Substitutions in a nanobody directed at bacterial Killer protein

Target, Killer protein from bacteria: MIKSFKHKGLKQLFEKGITSGVLAQDAERINDRLQAIDAANEIGELNRQIYKLHPLKGDREGYWSITVRANWRITFQFINGDAYILNYEDYH

Starting nanobody, numbered sequentially along the chain: QLQLVESGGGLVQAGGSMRLSCAASGSVSDYMDGWHRQAPGKQRELVAAILDSFAYYDDSVKGRFTISRDNTKNTVYLQMNSLKVEDTAVYYCARYVLTIPNFAYWGQGTQVTVSS

Folding the sequences together gives this model.
Amino acid sequence: MIKSFKHKGLKQLFEKGITSGVLAQDAERINDRLQAIDAANEIGELNRQIYKLHPLKGDREGYWSITVRANWRITFQFINGDAYILNYEDYH
Amino acid sequence: QLQLVESGGGLVQAGGSMRLSCAASGSVSDYMDGWHRQAPGKQRELVAAILDSFAYYDDSVKGRFTISRDNTKNTVYLQMNSLKVEDTAVYYCARYVLTIPNFAYWGQGTQVTVSS
Repeated sequence: MIKSFKHKGLKQLFEKGITSGVLAQDAERINDRLQAIDAANEIGELNRQIYKLHPLKGDREGYWSITVRANWRITFQFINGDAYILNYEDYH
Repeated sequence: QLQLVESGGGLVQAGGSMRLSCAASGSVSDYMDGWHRQAPGKQRELVAAILDSFAYYDDSVKGRFTISRDNTKNTVYLQMNSLKVEDTAVYYCARYVLTIPNFAYWGQGTQVTVSS
């Protein structure tokens, strides 16, 4: 289950269906990925080709990333079936 | 407290195989294990990681390397097949404590040298 957010736009979309904090063209893809993260019991359930699931490095060790579109990622901590500190980031 | 000790490194010809071991003494809860490597003059890079039953591999090693864990020995392995000269590096194991931001226990490293 998703337990916390860093990004307010993701939180509003997930909890209330409010899309104003994300690009309208991306809202459906973002929400689908949020639902997948919320439903996952193990990190391997997020291992879909279009997600490009991978761990983050350096200052973000222990975090995971899945792709929404182009360079845009949802990042999160995943512990015992729960996801924390969800963020939405542009990635270069 | 946790200590990690790598072993199994050495000299191998290109195309050969080698298995690295990382023995942990002590325990932590909620962890992920990884293997990193650092070639001379380069930054340390993640090679493979394992969380629960899921293994991640860097694209440069995918299909050639396999990370695994033996819980009865508290040991993490890296099986390296089809070795290339570019795989030459010091290999480090790490155990990331997932409840502590940016914290891992690190081993001292083991040298792997792949000769052509």

All structures and binding outcomes here were predicted by computation, and none was measured in an experiment.

1. Tyr56Leu and Asn102Tyr gave a far poorer predicted binder than the starting design, which remained the reference. Tyr56 in CDR2 had rested against the target's His54 and Pro55, while Asn102 in CDR3 had hydrogen-bonded to the backbone of target Asp59. The variant could not be placed reliably, so losing the ring or the amide was only a possible cause.

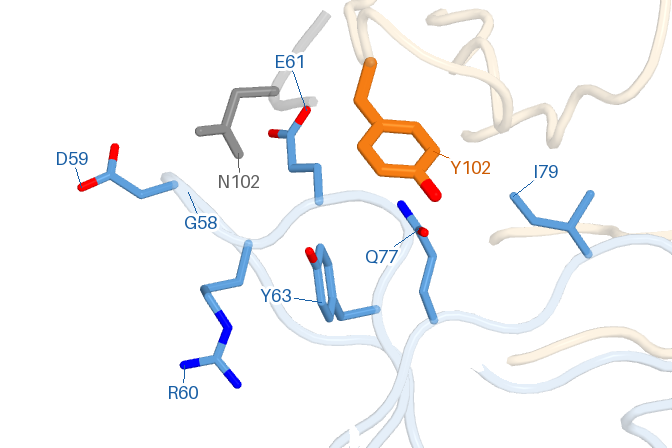
Asn102Tyr overlaid on the reference pose near target Asp59, Glu61 and Tyr63, with the old side chain gray, the new one orange and target residues blue. Dashes in these pictures mark polar contacts in a single prediction; the text follows the consensus of the predictions, so the two can differ.

2. With Met32Tyr and Phe54Tyr, predicted affinity was lower. Met32 in CDR1 had touched target Trp64, and Phe54 in CDR2 had sat among the target's Ile43, Gly44, Asn47, Leu53 and Trp64. A rigid ring replacing flexible methionine may have crowded this largely hydrophobic patch, but no dependable pose emerged to show it.

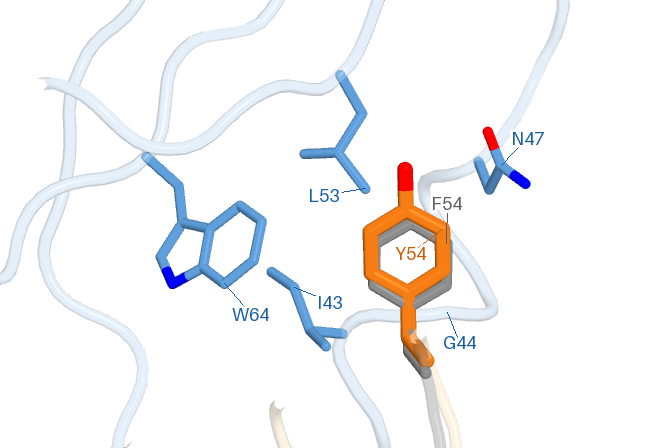
Phe54Tyr among target Ile43, Gly44, Asn47, Leu53 and Trp64.

3. Asp30His, Tyr56Lys and Asn102Tyr together ranked far worse. Asp30 in CDR1 had lain against target Ile79, and the other substitutions again removed the ring beside target Pro55 and the amide bonded to target Asp59. The new binding geometry was uncertain, and no single substitution could be blamed.

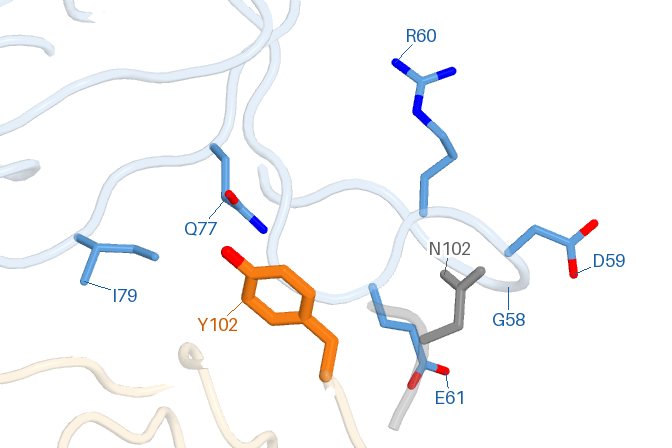
Asn102Tyr overlaid on the reference pose, with target Asp59, Glu61 and Ile79.

4. The variant carrying Ser53Asp and Phe54Tyr was predicted to bind more weakly. Ser53 in CDR2 had formed a hydrogen bond with target Glu42. Aspartate would replace that hydroxyl with a negative charge facing another carboxylate, so repulsion was plausible, although the modelled complex was too uncertain to confirm it.

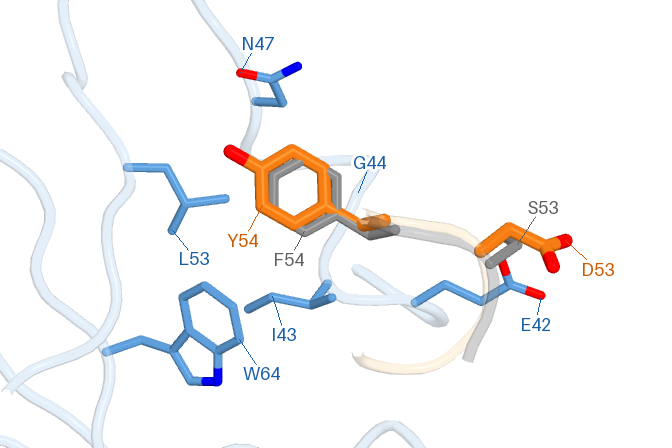
Ser53Asp and Phe54Tyr beside target Glu42, Ile43, Asn47 and Trp64.

5. Leu51Ile with Asp58Ile lowered predicted affinity sharply. In CDR2, Leu51 had nestled against target Ile43 and Trp64, while Asp58 had only grazed target Lys57. No reliable pose resulted. Isoleucine may have fitted the hydrophobic patch differently, or removing a negative charge near the lysine may have mattered.

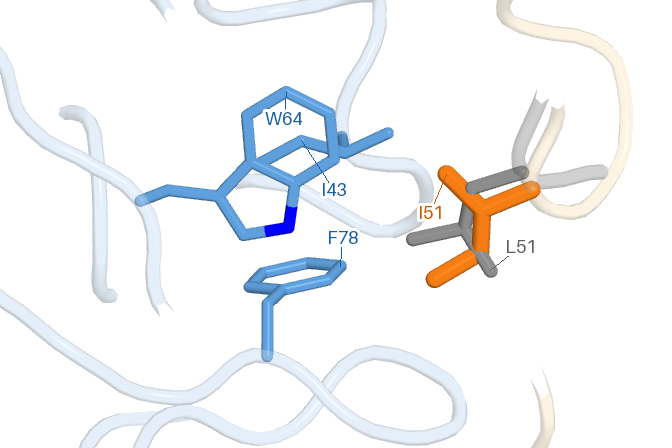
Leu51Ile beside target Ile43, Trp64 and Phe78.

6. Ser53Asn and Tyr96Lys made the nanobody much less likely to bind, by the model. The hydroxyl bonded to target Glu42 was removed, as was the CDR3 ring lying against target Glu61. Lysine near glutamate looked attractive on paper, but without a trustworthy pose there was no evidence of a salt bridge.

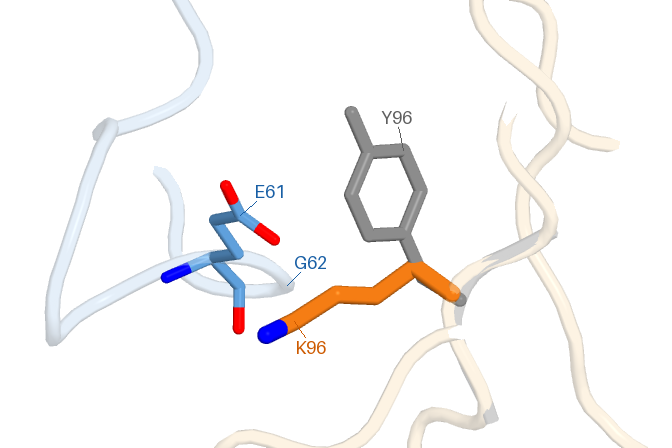
Tyr96Lys overlaid on the reference pose beside target Glu61 and Gly62.

7. Leu51Tyr plus Phe54Tyr ranked far worse. Both original side chains had shared target Ile43 and Trp64, so enlarging them together may have overfilled that surface. The model gave no dependable placement against which to check this.

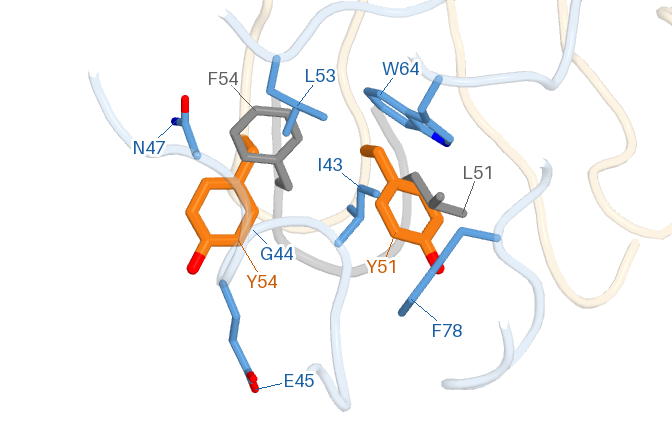
Leu51Tyr and Phe54Tyr with target Ile43, Asn47, Trp64 and Phe78.

8. Leu51Ile and Asp58Phe produced a much poorer predicted binder. As in trial 5, the leucine against target Ile43 and Trp64 and the aspartate near target Lys57 were both replaced, and the pose was unresolved. Their separate costs therefore stayed unknown.

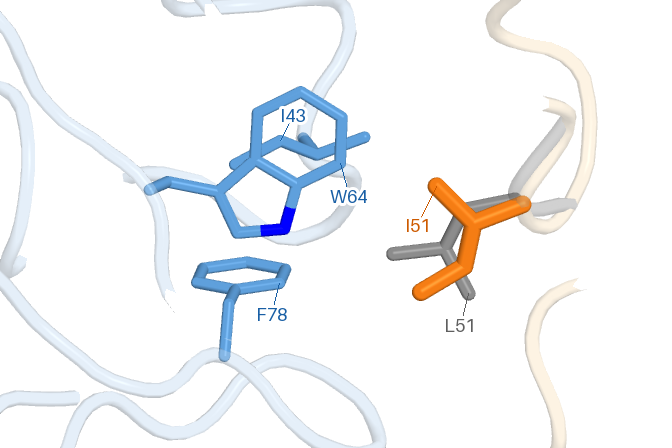
Leu51Ile overlaid on the reference pose near target Ile43, Trp64 and Phe78.

9. With Phe54Tyr, Tyr56Trp and Tyr96Phe, predicted affinity was higher, and this variant became the reference. Tyr54 kept the packing of phenylalanine and added a hydrogen bond to target Asn47. Trp56 offered a broader ring to target His54 and Pro55, and Phe96 stayed against target Glu61 without a hydroxyl. The credit could not be divided, but the result suggested that the accompanying substitutions had caused the earlier setbacks involving Phe54Tyr.

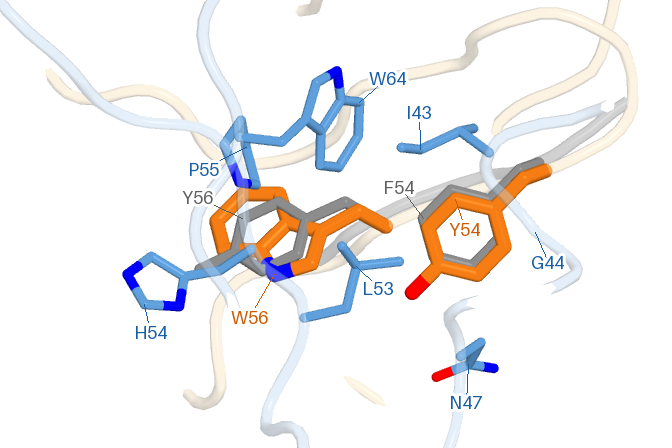
Phe54Tyr and Tyr56Trp with target Asn47, His54, Pro55 and Trp64.

10. Leu51Val and Asn102Gly gave a design predicted to bind more tightly, and both were carried forward. Val51 still met target Trp64 but no longer packed against Ile43. Where Asn102 had leaned on target Asp59, Gly102 formed a hydrogen bond between its own backbone and that of target Glu61. The binder's Pro101 also settled against target Tyr63, although Tyr54 lost its bond to target Asn47. Removing the side chain at 102 may have let CDR3 approach closely enough to outweigh those losses.

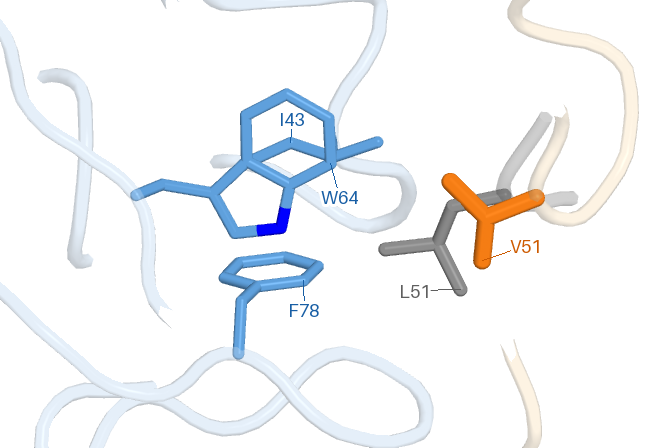
Leu51Val beside target Ile43, Trp64 and Phe78.

11. Tyr54Phe and Gly102Thr ranked worse than the new reference. Phe54 covered the same target residues as tyrosine, but Thr102 touched target Asp59 and gave up the backbone bond to Glu61. The binder's Pro101 lost its packing against target Tyr63, and Leu98 its backbone hydrogen bond to target Gln77. A new salt bridge from Asp58 to target Lys57 and packing of Thr99 against target Ile79 did not compensate. The altered CDR3 contacts seemed the likelier cause.

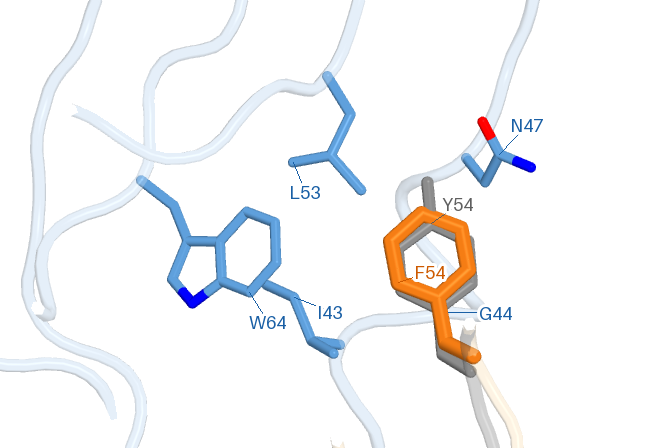
Tyr54Phe among target Ile43, Gly44, Asn47, Leu53 and Trp64.

12. After Thr99Asn and Gly102Ser, predicted affinity was far lower. Either residue at 99 only brushed target Gln77 and Ile79. Ser102, however, lost the backbone bond to target Glu61, and the contacts of Leu98 with target Gln77 and Pro101 with target Tyr63 disappeared again. This repetition suggested that even a small side chain at 102 disturbed the loop's fit.

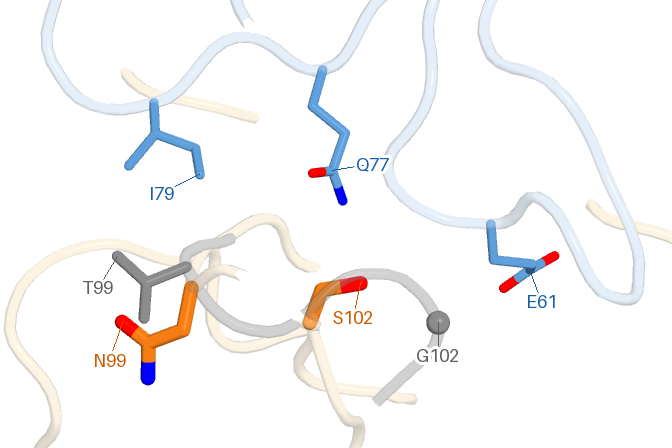
Thr99Asn and Gly102Ser near target Glu61, Gln77 and Ile79, with the reference overlaid on the variant's pose.

13. Val51Ala with Pro101Ser was a poorer predicted binder. Valine had pressed against target Trp64, whereas alanine scarcely reached it or Ile43. Ser101 maintained contact with target Tyr63. Reduced hydrophobic burial was a reasonable explanation, though losing proline's rigidity could also have loosened CDR3.

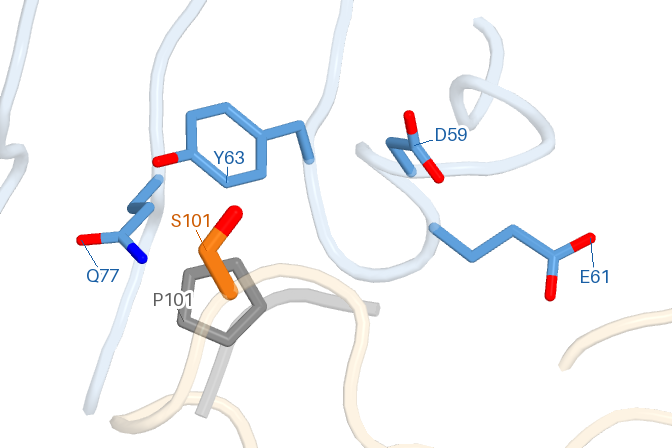
Pro101Ser with target Asp59, Glu61, Tyr63 and Gln77.

14. Val51Trp, Tyr54Ser and Trp56Ile left the design much less likely to bind, by the model. They put a very large side chain where valine had met target Trp64, and removed the rings covering the target's Ile43 patch and its His54 and Pro55. Crowding and lost aromatic packing may both have contributed, but no credible pose was obtained.

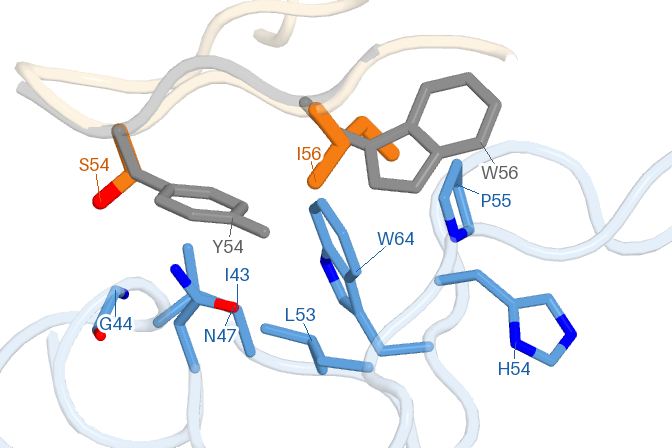
Tyr54Ser and Trp56Ile overlaid on the reference pose, with target Ile43, His54, Pro55 and Trp64.

15. Val51Leu and Phe96Ile ranked better, and the variant became the reference. Leu51 regained packing against target Ile43 while keeping Trp64, consistent with its longer reach filling that surface. Ile96 lay against target Glu61 as phenylalanine had, so this contact did not require a ring. The binder's Asp30 also gained a hydrogen bond to target Asn80. Neither substitution was tested alone.

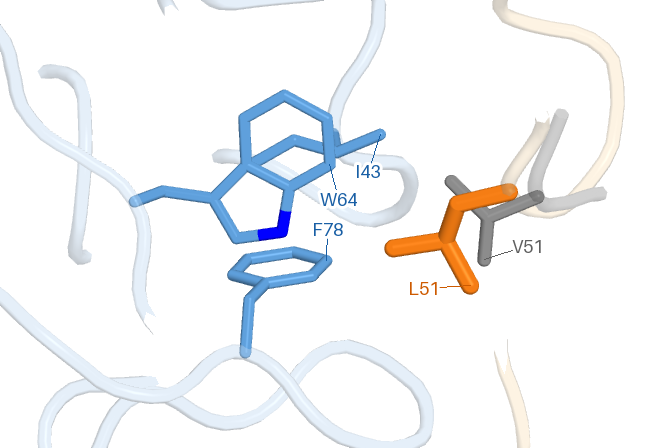
Val51Leu beside target Ile43, Trp64 and Phe78.

16. The variant with Trp56Tyr, Ile96Phe and Thr99Ser was predicted to bind more weakly and was not kept. Tyr56 still met target His54 and Pro55, Phe96 still met target Glu61, and residue 99 remained peripheral. Framework Leu46 lost its packing against target Pro55, while the binder's Asp52 gained contact with target Glu42. These modest shifts did not clearly explain the decline.

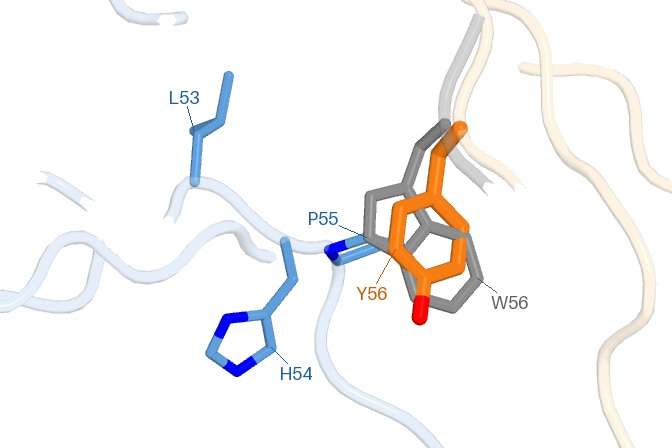
Trp56Tyr beside target Leu53, His54 and Pro55.

The best design overall came from trial 15 and ranked far better than the start. It differed by Phe54Tyr, Tyr56Trp, Tyr96Ile and Asn102Gly, and its interface was predicted with confidence.

Final sequence: QLQLVESGGGLVQAGGSMRLSCAASGSVSDYMDGWHRQAPGKQRELVAAILDSYAWYDDSVKGRFTISRDNTKNTVYLQMNSLKVEDTAVYYCARIVLTIPGFAYWGQGTQVTVSS

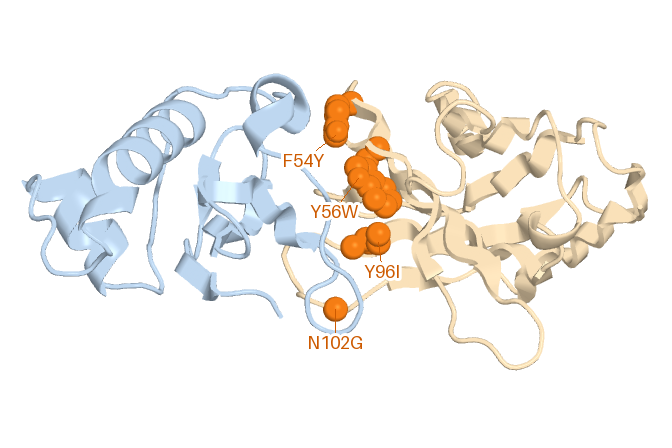
The whole final complex, with the target pale blue, the binder pale orange and side chains that differ from the start as orange spheres.

Against this target, the predictions favored well-fitted hydrophobic cover for Ile43 and Trp64. On the binder, that meant methionine at 32, leucine at 51 and an aromatic ring at 54, where tyrosine could also hydrogen-bond to target Asn47. They favored another ring at 56, tryptophan in the best design, against target His54 and Pro55, with the binder's Leu46 alongside. Small polar residues completed this side, with Ser53 bonding to target Glu42 and Asp30 to target Asn80.

In CDR3, the predictions favored glycine at 102, its backbone bonded to target Glu61, and an uncharged packing residue such as isoleucine at 96. Framework His36 also bonded to that glutamate, while Leu98 lay against target Gly62 and Ile79, and Pro101 against target Tyr63.

The predictions argued against a side chain at 102, alanine or a bulky ring at 51, nonaromatic residues at 54 or 56, lysine at 96, aspartate or asparagine at 53, and hydrophobic replacements for Asp58. Because every trial combined substitutions, these preferences were inferences, best supported where the same contact changes recurred, as at position 102.